# Shaping a minibinder's interface with a bacterial aldo/keto reductase

The target is a bacterial aldo/keto reductase.

Target sequence: METMNWRPLTQNIRVSPLGLGTVKFGRNEQVKYPESFELPSDGDIHRLLDTAREAGVNLLDTAPAYGASEERLGRLLAERGETDDWVLSSKAGEEFADGESRFDFSPDAIRRSVERSLRRLGRERLELLLLHSDGDDTRILRESGAVEVLRELRDAGKLGAIGVSSKTVEGGRLAIELGLDAVMVAYNPGYREEEPVLDAAAAAGRAVLVKKALGSGWGIRDTGGGGPDPGRVAESFRFVFAHPATTAVIVGTLNPENLAANARYVDEATREGADLTPNSRIP

Starting minibinder sequence: SKVILFVPEDKIDKDARMFLRFLEEKFPDHTIVVDPDGKTVFLFSPNGNYFEFDPEFFDYDDDILKELQ

Predicted starting complex, target first:
């Protein structure tokens, strides 16, 4: 079985086209969800990580806003002897404490947040750090001083790449204009509004991480009410990877079977795109 | 679906807007309400059951989709 073709996040960092989101590793409090869930056991997470490695996934996406996720992940990766084996993406600017999200993009807060994430994850360096936008992308990017701190930390060797998980098209485009390495956006057949951000990233040779790739409901009506048809899942990944800017998709399943299936669909979508529509970021 | 909004759609959080479109397509006979905060979404079945979501945290590959008749 062939592994997924890894692709450049930067010239020095390569990632699988599927990344594993980890919010559910650490947060089930103050999340409105139809049924409350218990956090997975350590054994469940180890099995999920085994499946991810077997499928060729090397990208893990976490954040301070994800409850205990960073601390759990750091501990579990250390137990596996894998602390340095993964591409780790985390975030700064949003904290979750005492049942509430709080945002602070001041230089001191961003520096403290990154240093805390490094300690929690057991790392001297993170491959990617994203500003976790509160919606006011322009203020965060132009006025808060946060970007300057991220550049300083990258120059000091504590971050490999810097970016933003933006909330607006204008913010995503501004991040590219300012020379950030990556943006995280939503993109799927039913939500194309951020395509101008992907277009700008493609033109500038910057990376895009796509969340909510499976957020289209297409095909559900055809099946009489079950979950997404597997063919429609595959089509969603093909749509997302047809855009030349798409570097990776982030999916946050706790189910190893879904993870493995998604890895197969993503591998197929990226091989098909390479044959028909090359997924190149820089000419 | 019947959709009830308390703020203009362009003032709703992007994750909630995306989720609203998903629910409209998946549940044509349900009622969808976006809370005045523009972020929380409710899905009401015709039989009176309802579900409450924080769309930002919703994973569209989640097995719970099978439970949302």

All structures and binding outcomes here are computational predictions, and none has been measured.

## The acidic loop and its neighbors

The first variant of the binder is D15N/E52R/D63Q, and the predicted call is reduced binding. In the starting design, Asp15 forms a salt bridge with the target's Lys167, Glu52 rests against its Lys32, and Asp63 hydrogen-bonds to its Asn255 and Asn258. The variant cannot be placed reliably, so its contacts are unknown. Removing negative charge near target lysines is a plausible cost, but no single mutation can be blamed.

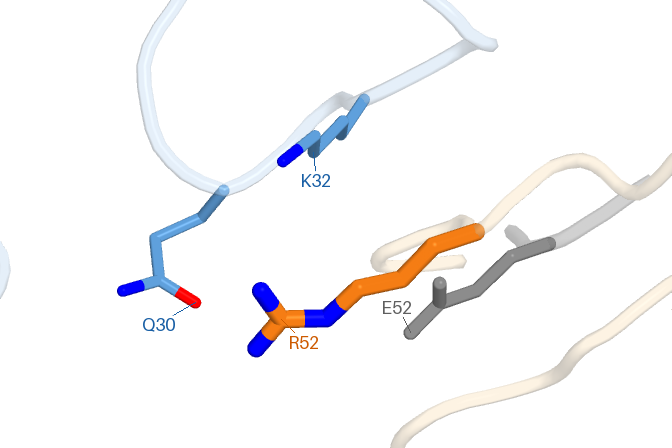
E52R near the target's Gln30 and Lys32, with the old side chain in gray, the new one in orange and target residues in blue. The close-ups each come from a single predicted structure, whose polar contacts are dashed; the discussion ignores those that don't recur across predictions.

What D61Y does to the starting design is sharply reduce predicted binding. The binder's Asp61, in the loop before helix 2, sits against the target's Leu214, Val251 and Asn258 and hydrogen-bonds to Asn262. With tyrosine, no dependable binding arrangement emerges. A large ring may not fit where the short carboxylate does.

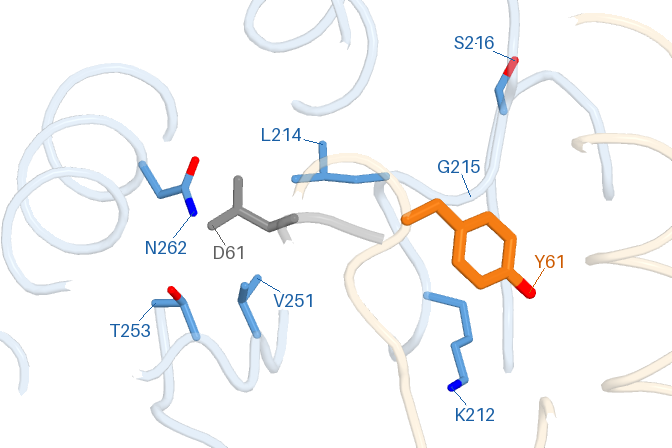
D61Y laid onto the earlier design's pose, near the target's Leu214, Val251, Thr253 and Asn262.

With E56I/D59F present, the binder's hold is expected to loosen greatly. In the same loop, Glu56 makes a backbone hydrogen bond to the target's Lys212 and lies near its like-charged Glu94, while Asp59 touches its Gly252. The variant's placement is uncertain. Any relief from repulsion seems outweighed by the cost of making this polar loop more hydrophobic.

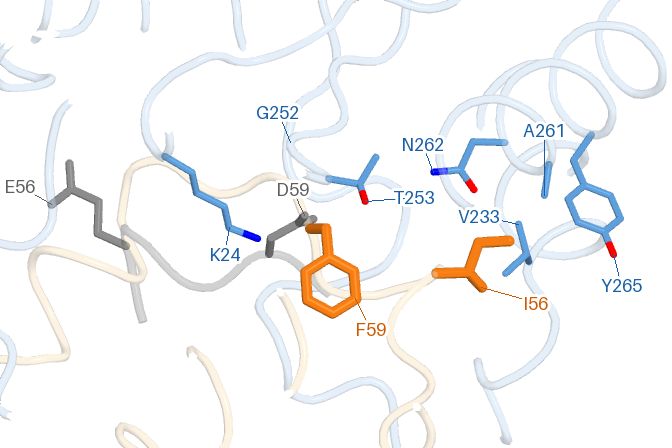
E56I/D59F, with target residues including Lys24, Gly252, Thr253 and Tyr265.

## Helix 1 and the loop

Once M18I is in the sequence, predicted affinity is higher. Met18, on the binder's helix 1, lies against the target's Ala186, Tyr191 and Lys212. Isoleucine keeps the Tyr191 and Lys212 contacts but gives up Ala186, and the binder's Phe22 now reaches the target's Gly215. A shorter, less flexible hydrophobic side chain may let the helix settle more snugly. M18I is carried forward as the best design so far.

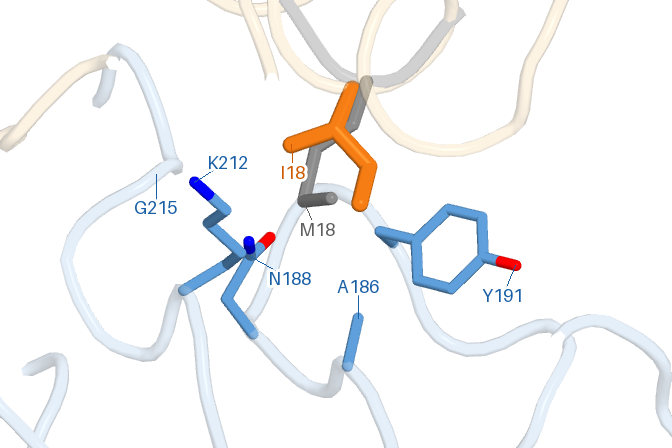
M18I among the target's Ala186, Asn188, Tyr191, Lys212 and Gly215.

Next comes D61Y on this new background, and the predicted call is much weaker binding. Here the binder's Asp61 touches the target's Leu214 and hydrogen-bonds to its Asn258 and Asn262. Tyrosine again leaves the complex without a trustworthy arrangement, which strengthens the inference that this site suits a small polar residue.

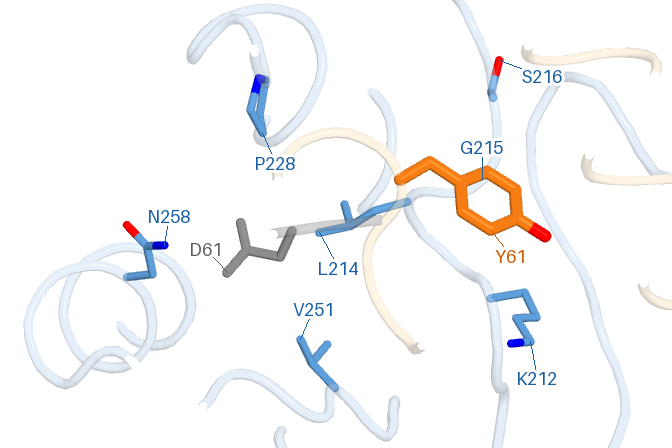
D61Y laid onto the earlier design's pose, near the target's Leu214, Val251 and Asn258.

The modelled effect of K14P/K26N/F57Y is to boost binding. The binder's Lys14 has a salt bridge with the target's Glu194, among other contacts, but also sits close to the positive Lys211. Proline gives up both and leans on the target's Lys167. At the other end of helix 1, Lys26 touches the target's Ile220 and hydrogen-bonds to the Gly226 backbone, whereas asparagine only grazes Gly217.

In the binder's loop, Phe57 lies against the target's Val23, Arg27 and Val31. Tyrosine meets Arg27, Gln30 and Tyr66 and adds a hydrogen bond to Glu94, something phenylalanine's ring cannot donate. That bond is an appealing explanation, but the whole binder shifts and the mutations arrive together, so the credit cannot be divided. All three are kept.

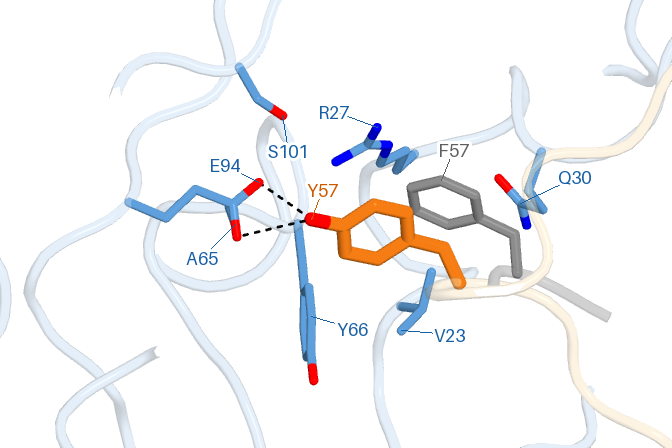
F57Y with the target's Val23, Arg27, Gln30, Tyr66 and Glu94.

## Along the loop

With D59L in place, the hold is predicted to loosen relative to the best design so far. The binder's Asp59 sits against the target's Lys24 and Gly252. Leucine keeps both, adds Val23 and makes a backbone hydrogen bond to the target's Tyr33. However, it removes a negative charge beside a lysine, and the binder's Asp54 loses its salt bridge to the target's Arg27. Charge pairing appears to matter more here than added hydrophobic contact.

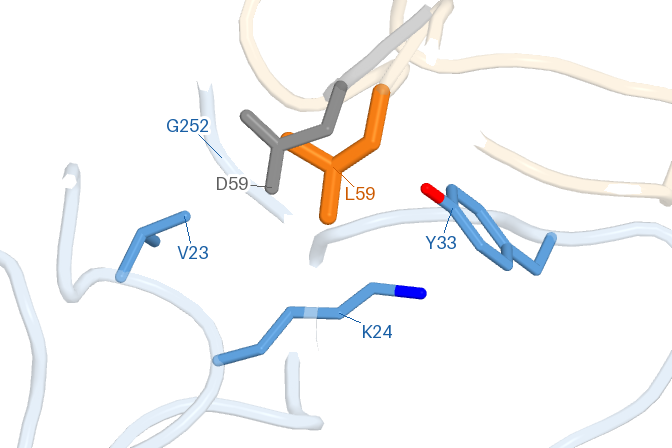
D59L beside the target's Val23, Lys24, Tyr33 and Gly252.

Once Y60E is introduced, computed affinity is lower. The binder's Tyr60 spreads over the target's Lys212, Leu214 and Gly215. Glutamate keeps the latter two and reaches Trp218, but it leaves Lys212, and the binder's Glu56 loses its backbone hydrogen bond to that lysine. A broad ring probably covers this surface better than a carboxylate, so extra negative charge is no general recipe.

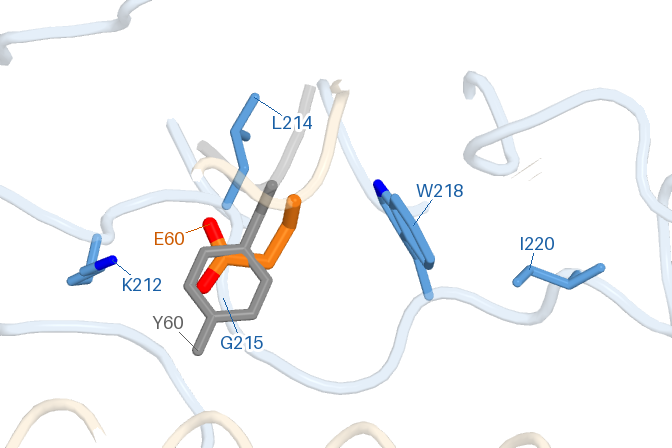
Y60E near the target's Lys212, Leu214, Gly215 and Trp218.

For E56V, the prediction is a steep drop in binding. The binder's Glu56 is still near the target's Glu94, but it now has a salt bridge with Lys167 as well as its backbone bond to Lys212. With valine these are gone, the binder shifts, and residue 56 ends up against the target's Asn258. The glutamate seems to help set the binder's position, which would also fit the earlier result with E56I/D59F.

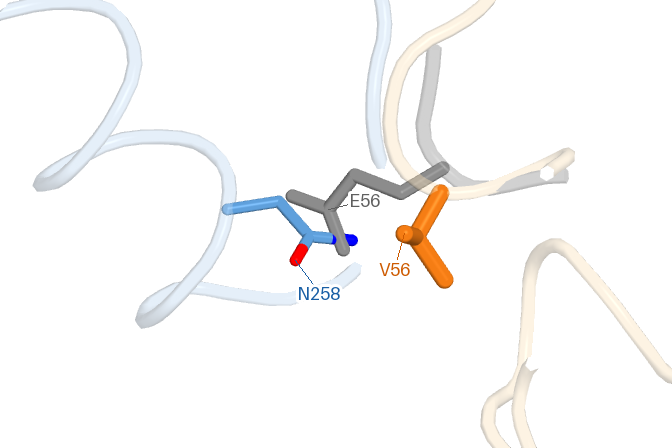
E56V by the target's Asn258, with the old binder laid onto the new pose.

## The helices and adjoining residues

What N26E/L65K does, in the model, is greatly reduce binding. The binder's Asn26 only brushes the target's Gly217, and Leu65 on helix 2 only brushes its Ile220. The variant has no reliable placement, and such faint contacts do not explain so large a loss. New charges near a hydrophobic target residue, or a disturbance of the binder's own fold, are possibilities.

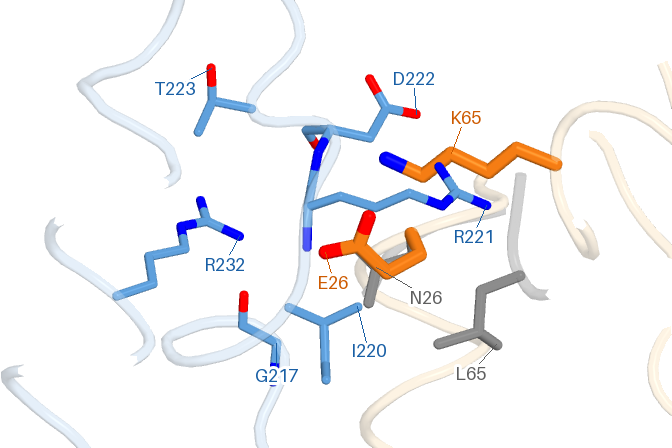
N26E/L65K laid onto the earlier design's pose, near the target's Gly217, Ile220, Arg221 and Arg232.

With I18Y/D54S/D62W present, the hold is expected to loosen severely. The binder's Tyr18 keeps isoleucine's contacts and adds hydrogen bonds to the target's Asn188 and Gly215 backbone. Trp62 lies against the target's Val233, Asn258, Ala261 and Tyr265 and hydrogen-bonds to Asn262. The price is the salt bridges from the binder's Asp54 to the target's Arg27 and from Asp62 to Lys24, while Ser54 scarcely reaches the target's Gln30. Plentiful new contacts apparently fail to replace those charge pairs, though no mutation is isolated.

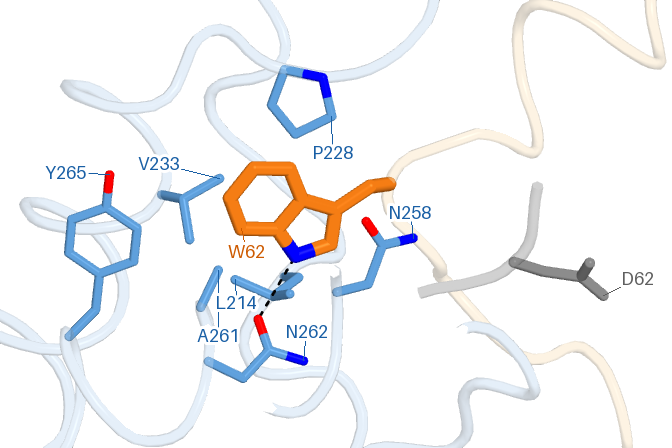
D62W near the target's Val233, Asn258, Asn262 and Tyr265, with the old binder laid onto the new pose.

Once E25Q is in the sequence, predicted affinity is essentially unchanged. Glu25, on the binder's helix 1, just skims the target's Gly217, and glutamine skims Ser216 and Gly217. The charge seems to contribute little at this edge of the interface, and the mutation is not kept.

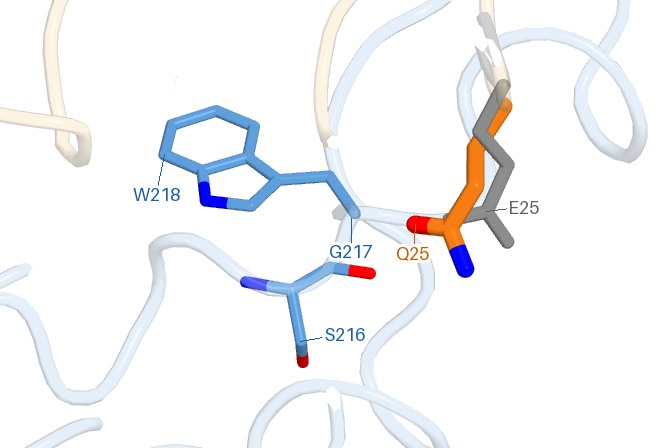
E25Q beside the target's Ser216, Gly217 and Trp218.

The next variant is E25H/F51K, and the predicted call is enhanced binding. Unlike glutamate, the binder's His25 lies against the target's Trp218 and makes a backbone hydrogen bond to Arg221. On strand 4, Phe51 gives up its contact with the target's Tyr33, and lysine comes only lightly against Pro34. The binder's Tyr57 also gains a hydrogen bond to the target's Arg27. Histidine's ring may suit the tryptophan, but neither mutation is tested alone. The pair joins the best design so far.

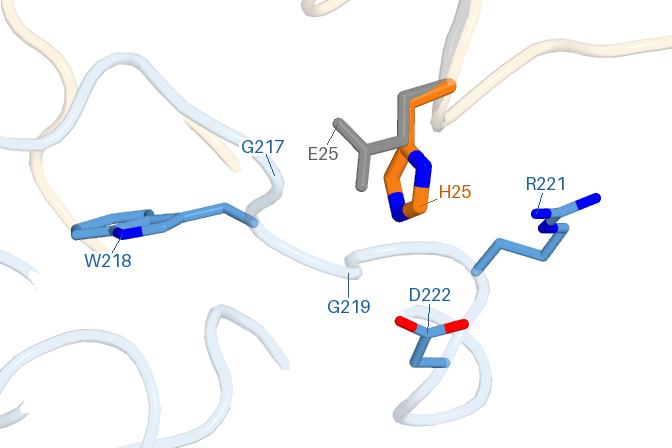
E25H with the target's Gly217, Trp218 and Arg221.

The computed effect of N26R is to reduce binding. By now the binder's Asn26 rests against the target's Ile220 and hydrogen-bonds to its backbone. Arginine loses that bond and makes only glancing contact with Ile220, Gly225 and Gly226, while the binder's Glu56 loses a hydrogen bond to the target's His132. The short amide probably matches the distance to this backbone better than a long, charged side chain.

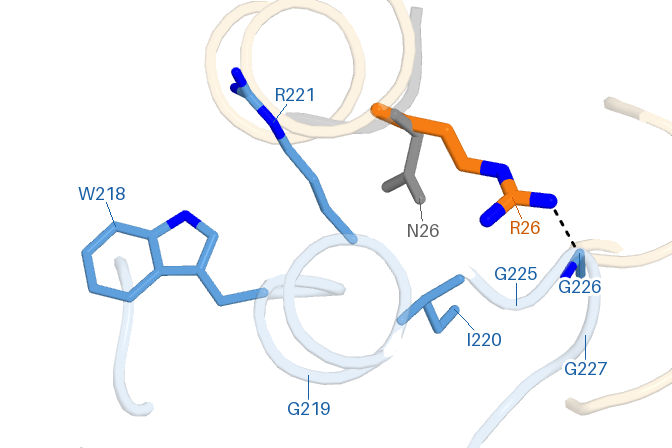
N26R near the target's Ile220, Arg221, Gly225 and Gly226.

With D15W/D59L present, the hold is predicted to become far looser. The binder's Asp15 forms salt bridges with the target's Lys167 and Lys211, and Asp59 forms one with its Lys24. Neither replacement can pair with a lysine, and the variant cannot be positioned with confidence. D59L is already unfavorable alone on an earlier background, and losing Asp15 plausibly adds to the cost.

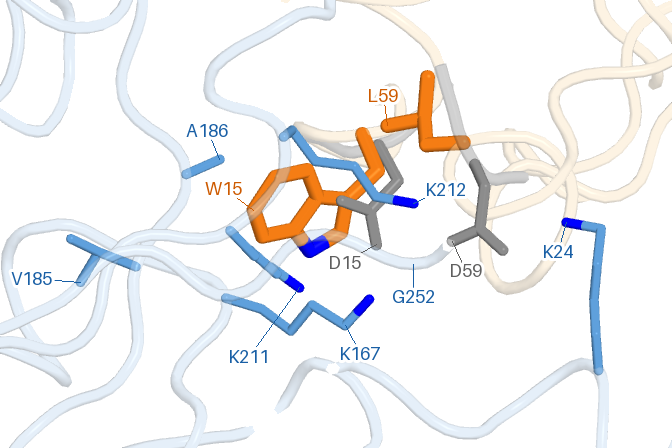
D15W/D59L laid onto the earlier design's pose, near the target's Lys24, Lys167, Lys211 and Lys212.

Once P14L is made, expected affinity stays about the same. The binder's Pro14 touches the target's Lys167, and leucine extends this to Tyr191. Meanwhile the binder's Ile18 loses touch with the target's Lys212 and Gly215, so gain and loss may cancel. Proline stays.

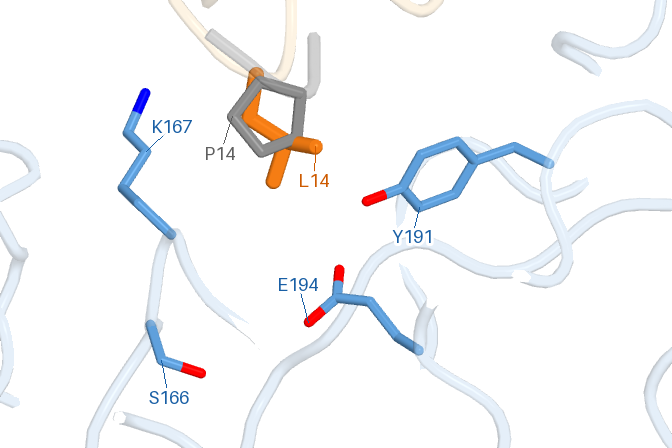
P14L near the target's Ser166, Lys167, Tyr191 and Glu194.

## What the target wants from a binder

The best design overall carries K14P/M18I/E25H/K26N/F51K/F57Y. It is predicted to bind far better than the starting design, with a confidently modelled interface.

Final sequence: SKVILFVPEDKIDPDARIFLRFLEHNFPDHTIVVDPDGKTVFLFSPNGNYKEFDPEYFDYDDDILKELQ

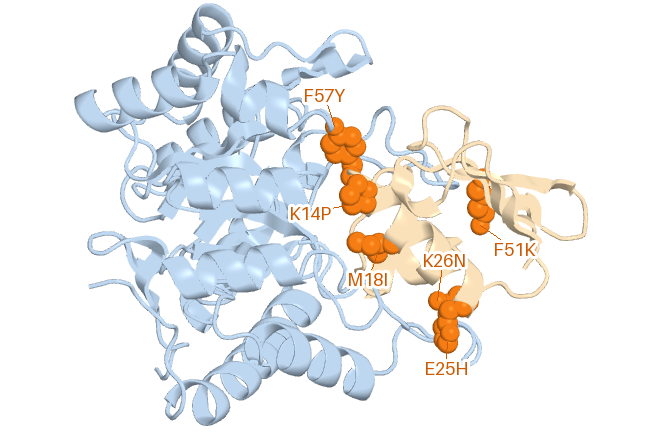
The whole final complex, with the target in pale blue, the binder in pale orange and side chains that differ from the start as orange spheres.

The predictions favor acidic side chains facing the target's lysines: the binder's Asp13, Asp15 and Glu56 pair with Lys167, Asp15 also with Lys211, and Asp59 with Lys24. Binder position 61 appears to need a small polar residue, here an aspartate that hydrogen-bonds to the target's Thr253 and Asn258.

Rings are favored at particular sites. The binder's Tyr60 covers the target's Lys212, Leu214 and Gly215, and Tyr57 hydrogen-bonds to its Arg27 and Glu94. Along helix 1, the models prefer a compact hydrophobic residue at 18, against the target's Tyr191, and a short amide at 26, by its Ile220. His25 meets the target's Trp218, although its benefit, like that of Tyr57, is seen only alongside other mutations. Position 14 accepts proline or leucine.

The predictions argue against hydrophobic replacements for the binder's Glu56 and Asp59, a bulky ring at 61, glutamate at 60, arginine at 26, and trading salt bridges for more contact surface.